Interviewer: The target is a MerR family transcriptional regulator from Pseudomonadota.

Target sequence: MIEGNPQPLAIASKVLAPDTLSALRRHPYHLVGWRIADRWAFDQPERLRALEAEGEILVLIRLLEQQQIEHEALLDSVEEQRAGMSPTEVLFQRGIELRL

Starting minibinder: NKKKKKKQKVRKILIILLRGLLKLLKEEEPDEEKVEMALEAFEELAKEYGDEEFYELYYLIKEKVYRHLRRKREERERERQ

In silico complex, binder last:
């Protein structure tokens, strides 16, 4: 039993519908994407709800796109991270938009 | 490394397809022929680079895209009345 560690999608689950969350738990979404979903749910819950209201598929596609972008950037930045840069700092320096 | 370069290329193509599909699906009246073309391109990407997980994603997205298009058609039908 793992206690004290927040579950992936814990914040997103307070914003997104169960059907959307169910889809996000499947491949090819992974920890990077789940962090993005939680980030958007924490920072921009109204915008995330609005996108879902336009269509569940829009959330799925937008999140998958963002996951690919951020994951590639993090994989390409091992040197910067070894020098002490956080993942957020790396993304910011690479000009990657983190907001919806 | 050839495997890393192949994955990067696949990822770039995937991003382009996802952006195009998102733009099409956000239209009030999505161009269903263009959506079908985008889904066919997605399927080809899955077949060519296909691990099983990517192919499963394709089928999931396809089903939800068709549901979205049906919902959009039904919304337009109600608005015309």
């Amino acid at each position: 039993m793992i206690e004290g560690n927040p579950q992936p999608l814990a914040i997103a689950s307070k914003v997104l519908a169960p059907d959307t969350l169910s889809a996000l738990r499947r491949h090819p979404y992974h920890l990077v994407g789940w962090r993005i979903a939680d980030r958007w749910a924490f920072d921009q819950p109204e915008r995330l709800r609005a996108l879902e209201a336009e269509g569940e598929i829009l959330v799925l596609i937008r999140l998958l796109e963002q996951q690919q972008i951020e994951h590639e950037a993090l994989l390409d930045s091992v040197e910067e991270q070894r020098a002490g840069m956080s993942p957020t700092e790396v993304l910011f320096q690479r000009g990657i938009e983190l907001r919806l | 490394n050839k495997k890393k370069k192949k994955k990067q290329k696949v990822r770039k193509i995937l991003i382009i397809l996802l952006r195009g599909l998102l733009k099409l699906l956000k239209e009030e009246e999505p161009d269903e022929e263009k959506v079908e073309m985008a889904l066919e391109a997605f399927e080809e990407l899955a077949k060519e680079y296909g691990d099983e997980e990517f192919y499963e994603l394709y089928y999931l997205i396809k089903e939800k895209v068709y549901r979205h298009l049906r919902r959009k058609r039904e919304e337009r039908e109600r608005e015309r009345q």

Every structure and binding effect here is a model prediction, not an experimental finding.

The first mutant carries I15Y and L60V. Is predicted binding enhanced over the template, our best design so far?

Designer: No, greatly diminished. In binder helix 1, I15 lies against target Q68 and I69. Tyrosine trades I69 for L64, and neighbouring binder L14 and L18 lose contacts, so the ring may be too bulky. Binder position 60, in helix 3, has no lasting contact before or after.

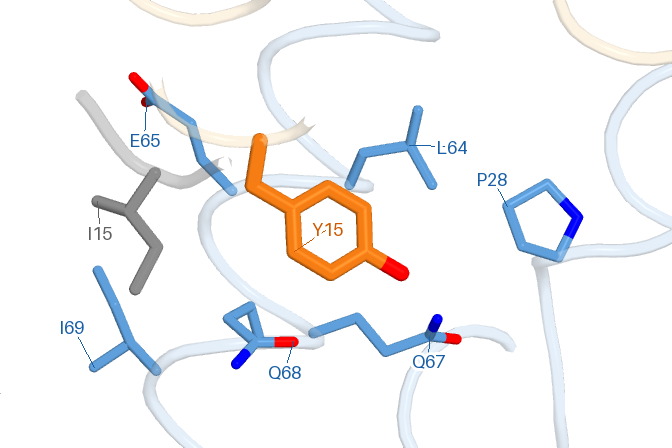
I15Y near target L64, Q68 and I69, with the old side chain gray, the new one orange and target residues blue. These views use one predicted model apiece and draw its polar contacts as dashes; a bond that most other predictions lack is treated as absent in the text.

Interviewer: Does predicted binding rise after I15R and L57S?

Designer: No, it stays about flat. Arginine keeps target I69 and forms a salt bridge with E72. In helix 3, the small serine keeps target P28 but no longer reaches L64, and some contacts elsewhere disappear. Gains and losses may cancel.

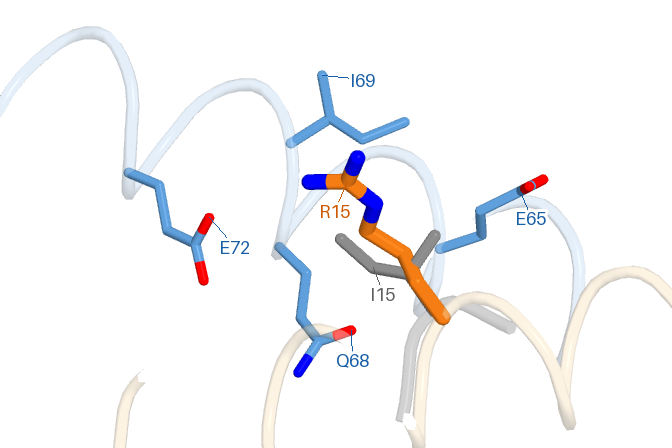
I15R with target Q68, I69 and E72.

Interviewer: Do K26E, E53V and L57R hurt predicted binding?

Designer: Yes, they hurt it. Binder K26, in helix 1, pairs with target E54, and glutamate removes that salt bridge, plausibly because both are now acidic. V53 only grazes target H27, where the original glutamate rested, while R57 keeps leucine's contacts with P28 and L64.

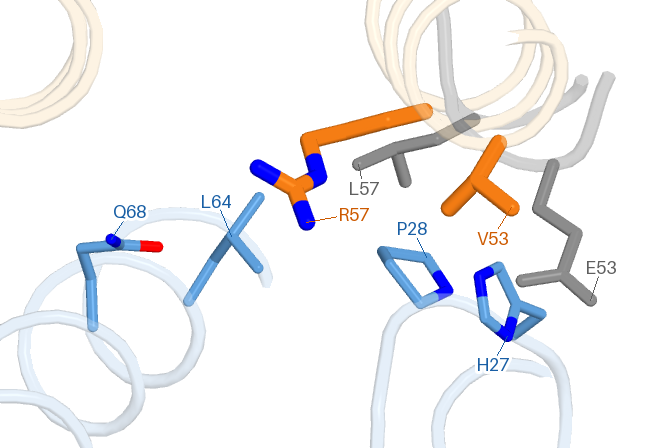
L57R and E53V with target H27, P28 and L64.

Interviewer: With K26R, L57Q and K64H, does predicted binding go down?

Designer: No, it goes up, and this mutant becomes the template. Arginine preserves the bridge to target E54, and glutamine still lies against P28 and L64. In helix 3, H64 hydrogen-bonds to target E56 in place of lysine's salt bridge, and binder R71 now pairs with that acid. Binder L60 also reaches target P28. No single edit can take the credit.

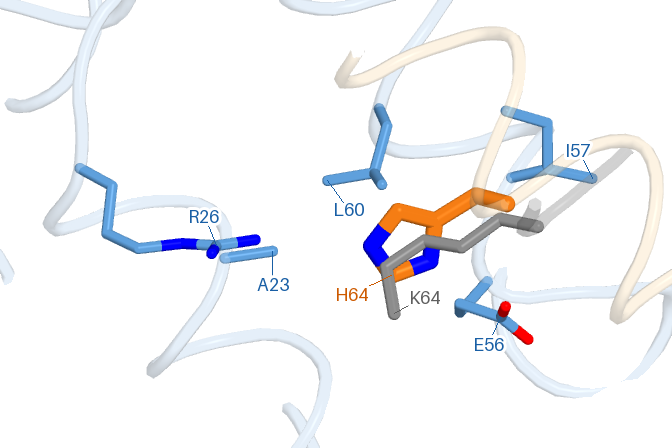
K64H with target E56, I57 and L60.

Interviewer: How would you characterise the predicted effect of L14R and L60Y?

Designer: Unfavourable: binding suffers. R14 hydrogen-bonds to target Q68 where leucine simply packed. Y60 keeps the target loop residues P28 and Y29 and adds a hydrogen bond to the A23 backbone. However, binder I61 loses target I57, and binder H64 loses its bond to E56. The new polar bonds may not repay those losses.

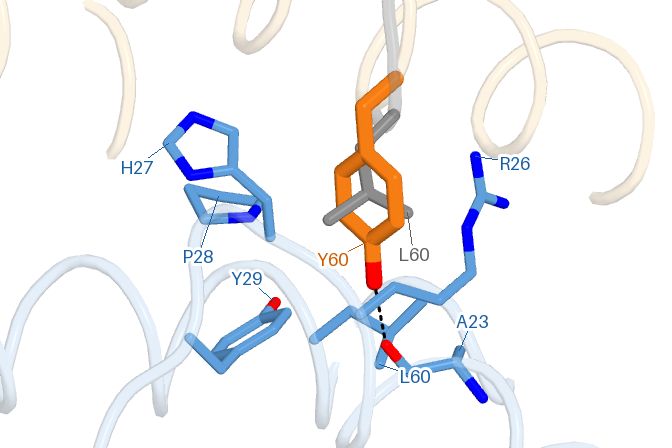
L60Y with target A23, P28 and Y29.

Interviewer: Is predicted binding enhanced by R26E, H64V and H68Y?

Designer: No, sharply diminished, and the model cannot place the binder reliably. In the template, binder R26 and H64 engage target E54 and E56, while H68 rests on I57. Giving up partners for those acids could be responsible, but there are no trustworthy new contacts to check.

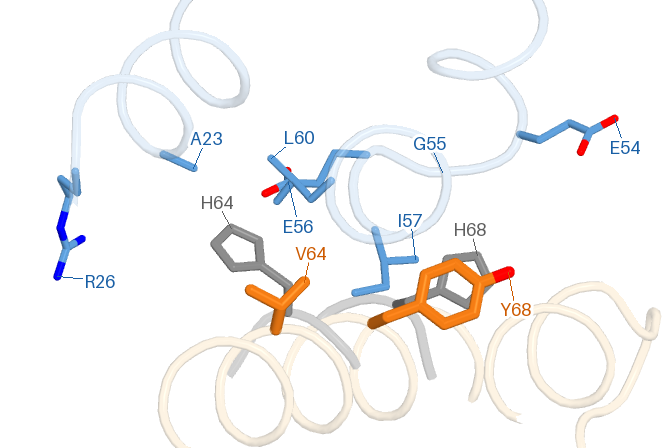
H64V and H68Y with target E54, E56 and I57.

Interviewer: Does predicted binding rise after L22A and L60F?

Designer: Yes, it rises, and both edits enter the template. F60 extends leucine's contact with target P28 and Y29 to target A23, R26 and L60, suggesting that a broad, nonpolar ring suits this hollow. In helix 1, A22 gives up target L58 but keeps I61. Binder Q57 also gains a hydrogen bond to target Q68, though binder H64 loses its bond to E56. Neither edit is isolated here.

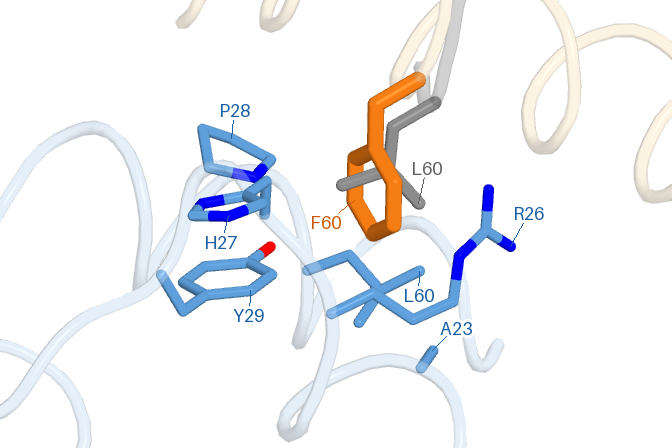
L60F with target A23, R26, P28, Y29 and L60.

Interviewer: Do K4R, K6L and V65A hurt predicted binding?

Designer: No, it is essentially unchanged. Near the binder's N-terminus, position 4 only brushes target D76 with either side chain, and position 6 stays clear of the target. In helix 3, alanine loses most of valine's contact with target I57, while binder Q8 gains a hydrogen bond to E72. The template stays.

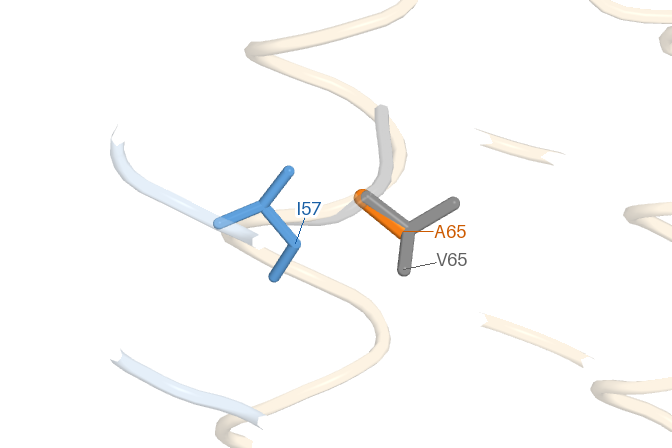
V65A with target I57.

Interviewer: After H64D, R67Q and R71M, all in helix 3, does predicted binding go down?

Designer: Yes, it goes down. D64 still touches target L60 but puts a negative charge beside target E56. Methionine removes R71's salt bridge to that same acid, and Q67 loses arginine's faint touch on it. Repulsion probably replaces attraction. Binder F60 and E63 also lose target R26.

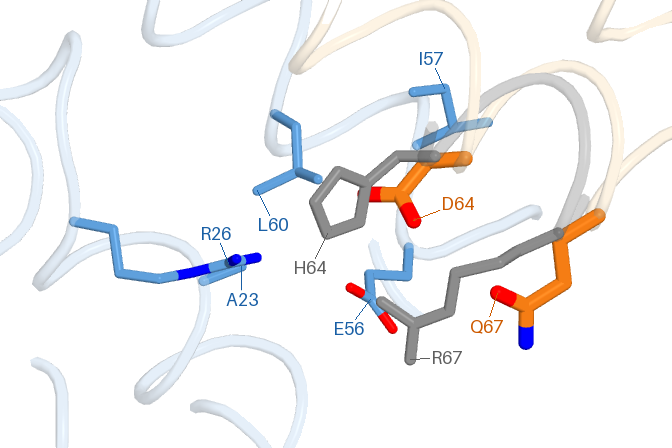
H64D and R67Q with target E56, I57 and L60.

Interviewer: What is the predicted effect of F60Y, E63G and V65Q?

Designer: Unfavourable: binding suffers. Tyrosine again hydrogen-bonds to the target's A23 backbone, but lacks phenylalanine's packing against target A23 and R26. Glycine removes binder E63's salt bridge with target R26, and Q65 hardly reaches I57. The loosened hold around target R26 may matter most.

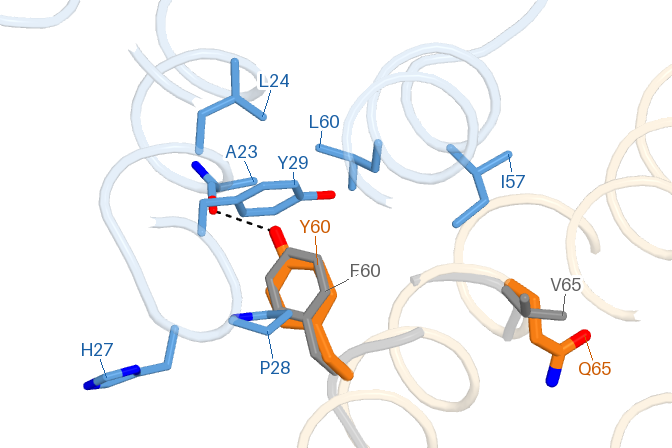
F60Y and V65Q with target A23, P28, Y29 and I57.

Interviewer: Is predicted binding enhanced by L14D, L21F and Q57L?

Designer: No, greatly diminished. D14 loses leucine's contact with target Q68, and F21, further along helix 1, only skims the target I61 that leucine rested on. L57 keeps P28 and L64, but its hydrocarbon side chain cannot hydrogen-bond to Q68. Binder R11 loses its bond there too, so weaker engagement of Q68 is a likely contributor.

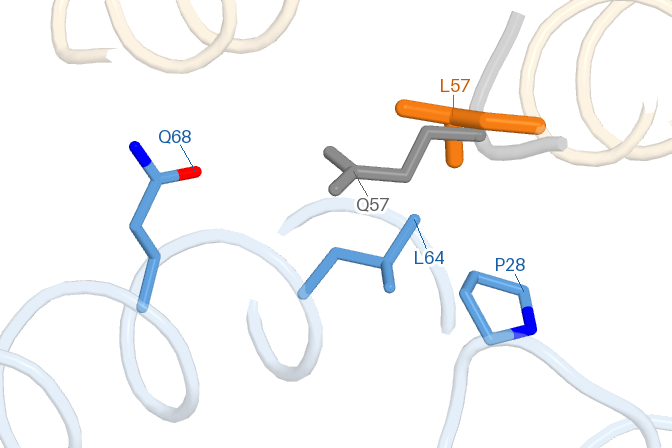
Q57L with target P28, L64 and Q68.

Interviewer: Does predicted binding rise after K4R and Q8K?

Designer: No, it stays about flat, so the template stands. Both positions go from glancing contact to salt bridges with target D76, and K8 also lies against E72. These pairs sit at the interface's edge, where water probably competes with them.

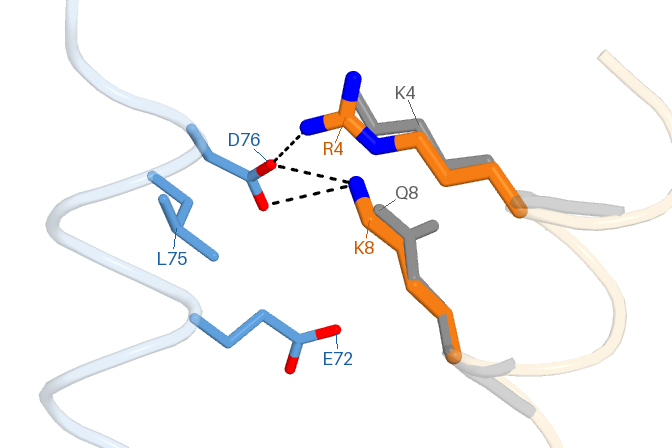
Q8K and K4R with target E72, L75 and D76.

Interviewer: Do Q8E, Q57D and I61P hurt predicted binding?

Designer: Yes, they hurt it. E8 brings negative charge near target E72 and D76. The shorter D57 loses target L64 and Q68 and scarcely meets P28. Proline drops isoleucine's contact with target L64 and may distort helix 3, which would fit binder F60 slipping away from target A23, R26 and P28.

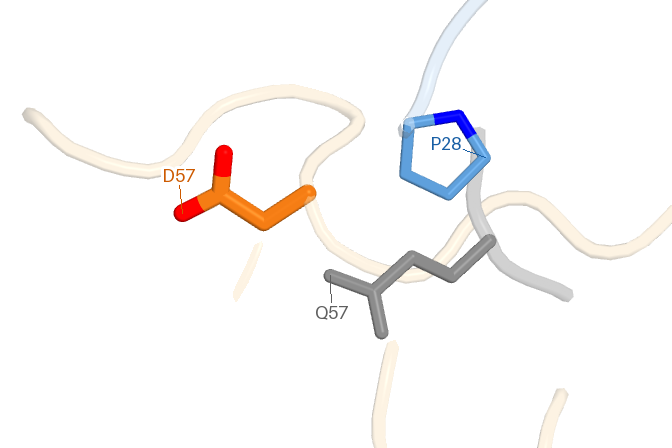
Q57D with target P28, the old binder laid onto the new pose.

Interviewer: With I15V, E56N and F60M, does predicted binding go down?

Designer: Yes, it goes down. The smaller V15 keeps target E65 but loses Q68 and I69. M60 holds target P28, Y29 and L60 but misses A23 and R26, and binder E63 loses its salt bridge. Binder N56 sits closer against target H27 than the glutamate did, apparently too little to compensate.

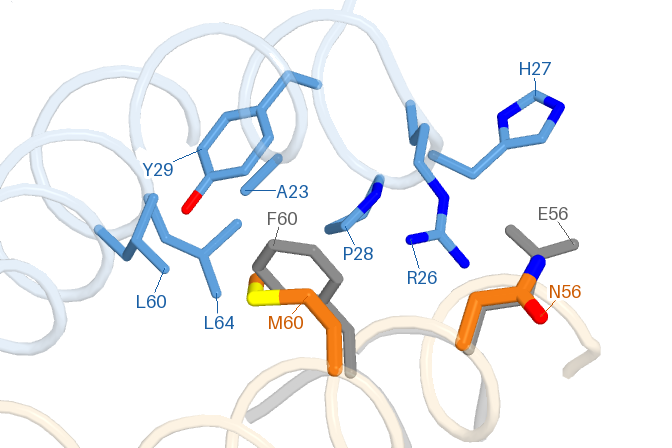
F60M and E56N with target A23, R26, H27, P28 and Y29.

Interviewer: How would you characterise the predicted effect of R19H, L21I and F60L?

Designer: Unfavourable: binding suffers. Histidine, shorter and mostly uncharged, loses R19's salt bridge to target E65. Binder I21 only grazes target I61, suggesting that shape matters as well as hydrophobicity. At binder position 60, leucine retains just target A23 and Y29. All three edits thin the interface, so the cost cannot be assigned to one.

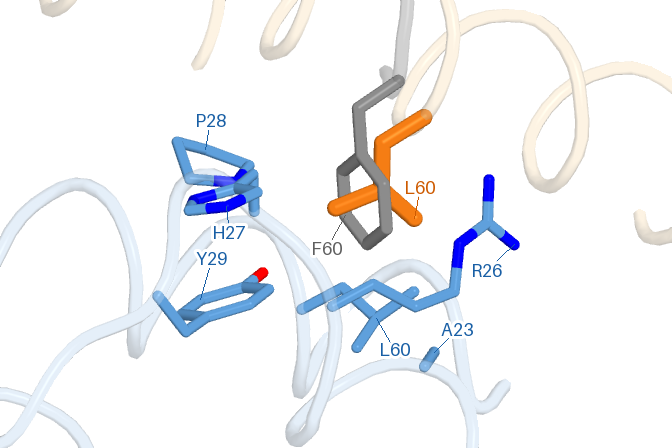
F60L with target A23, R26, P28, Y29 and L60.

Interviewer: Is predicted binding enhanced by L18G, F60H and H68M?

Designer: No, greatly diminished, and the binder shifts position. L18 lies across target I61, L64 and E65, whereas glycine has no side chain to fill that space and may weaken helix 1. H60 hydrogen-bonds to the backbone of target A23 and H27 but loses target R26 and L60. Binder position 68 moves from target I57 to E56. Lost central packing plausibly allows the shift.

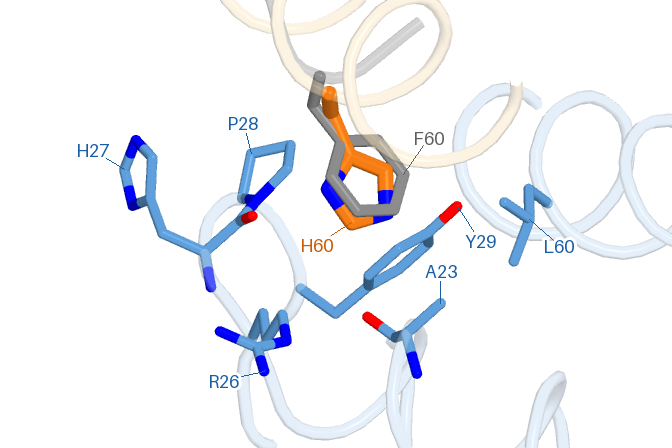
F60H with target A23, H27, P28 and Y29.

Interviewer: Does predicted binding rise after K4R and R11N?

Designer: No, it stays about flat. R4 forms a salt bridge with target D76. N11 keeps arginine's hydrogen bond to target Q68 and swaps packing on E72 for a hydrogen bond, while binder Q57 loses its bond to Q68. The polar contacts seem to rearrange without net benefit.

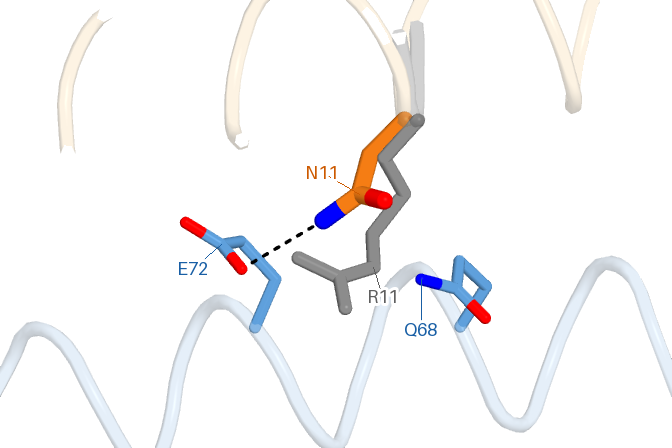
R11N with target Q68 and E72.

Interviewer: Do R11N and F42W hurt predicted binding?

Designer: No, it is essentially unchanged. Here N11 only brushes target Q68 and E72, suggesting that R11's contacts are dispensable. In helix 2, W42 just reaches target L64, where phenylalanine made no lasting contact.

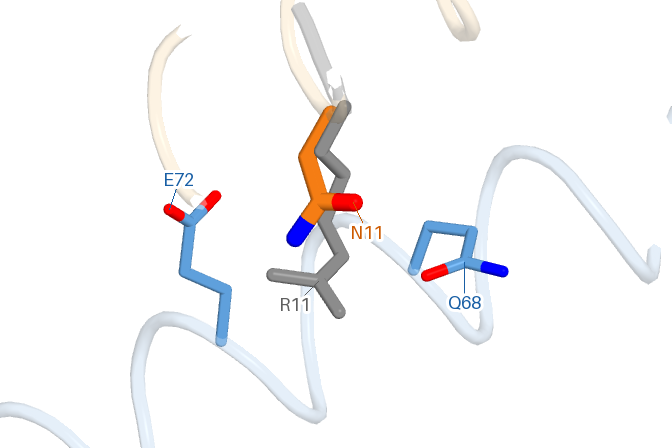
R11N beside target Q68 and E72.

Interviewer: Which design comes out best overall?

Designer: The template carrying L22A, K26R, L57Q, L60F and K64H, which is predicted to bind better than the start, with a confidently modelled interface.

Final sequence: NKKKKKKQKVRKILIILLRGLAKLLREEEPDEEKVEMALEAFEELAKEYGDEEFYEQYYFIKEHVYRHLRRKREERERERQ

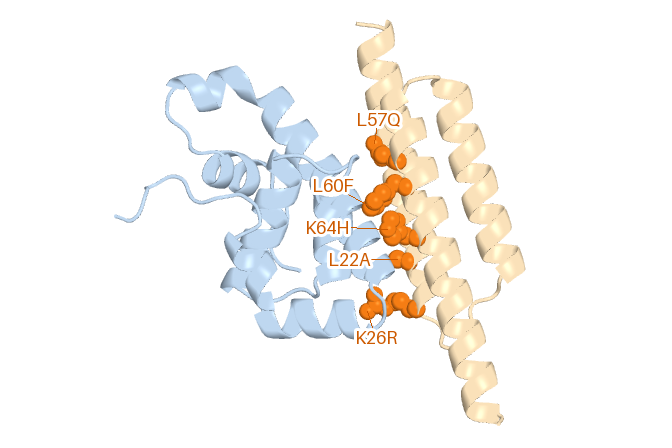
The whole final complex, with the target pale blue, the binder pale orange and side chains that differ from the start as orange spheres.

Interviewer: What does this target want from a binder?

Designer: The predictions favour close nonpolar packing bordered by complementary charges, though every mutant combines edits, so preferences at single positions are inferences.

In helix 1, they favour binder L14, I15, L18 and L21 against the target's I61 to I69 stretch, with room for alanine at 22 and possibly arginine at 15. In helix 3, they favour phenylalanine at 60, filling the hollow formed by target A23, R26, P28, Y29 and L60, and glutamine at 57, reaching P28, L64 and Q68. Histidine at 64 and 68 lies against target L60 and I57 respectively.

Around that core, binder R19, R26 and R71 pair with target E65, E54 and E56, and binder E63 with target R26. Extra positive charge near the binder's N-terminus brings no clear predicted gain. The predictions argue against acids facing the target's acidic residues, glycine or proline in the contacting helices, bulky rings at binder 15 or 21, and trading F60's packing for backbone hydrogen bonds.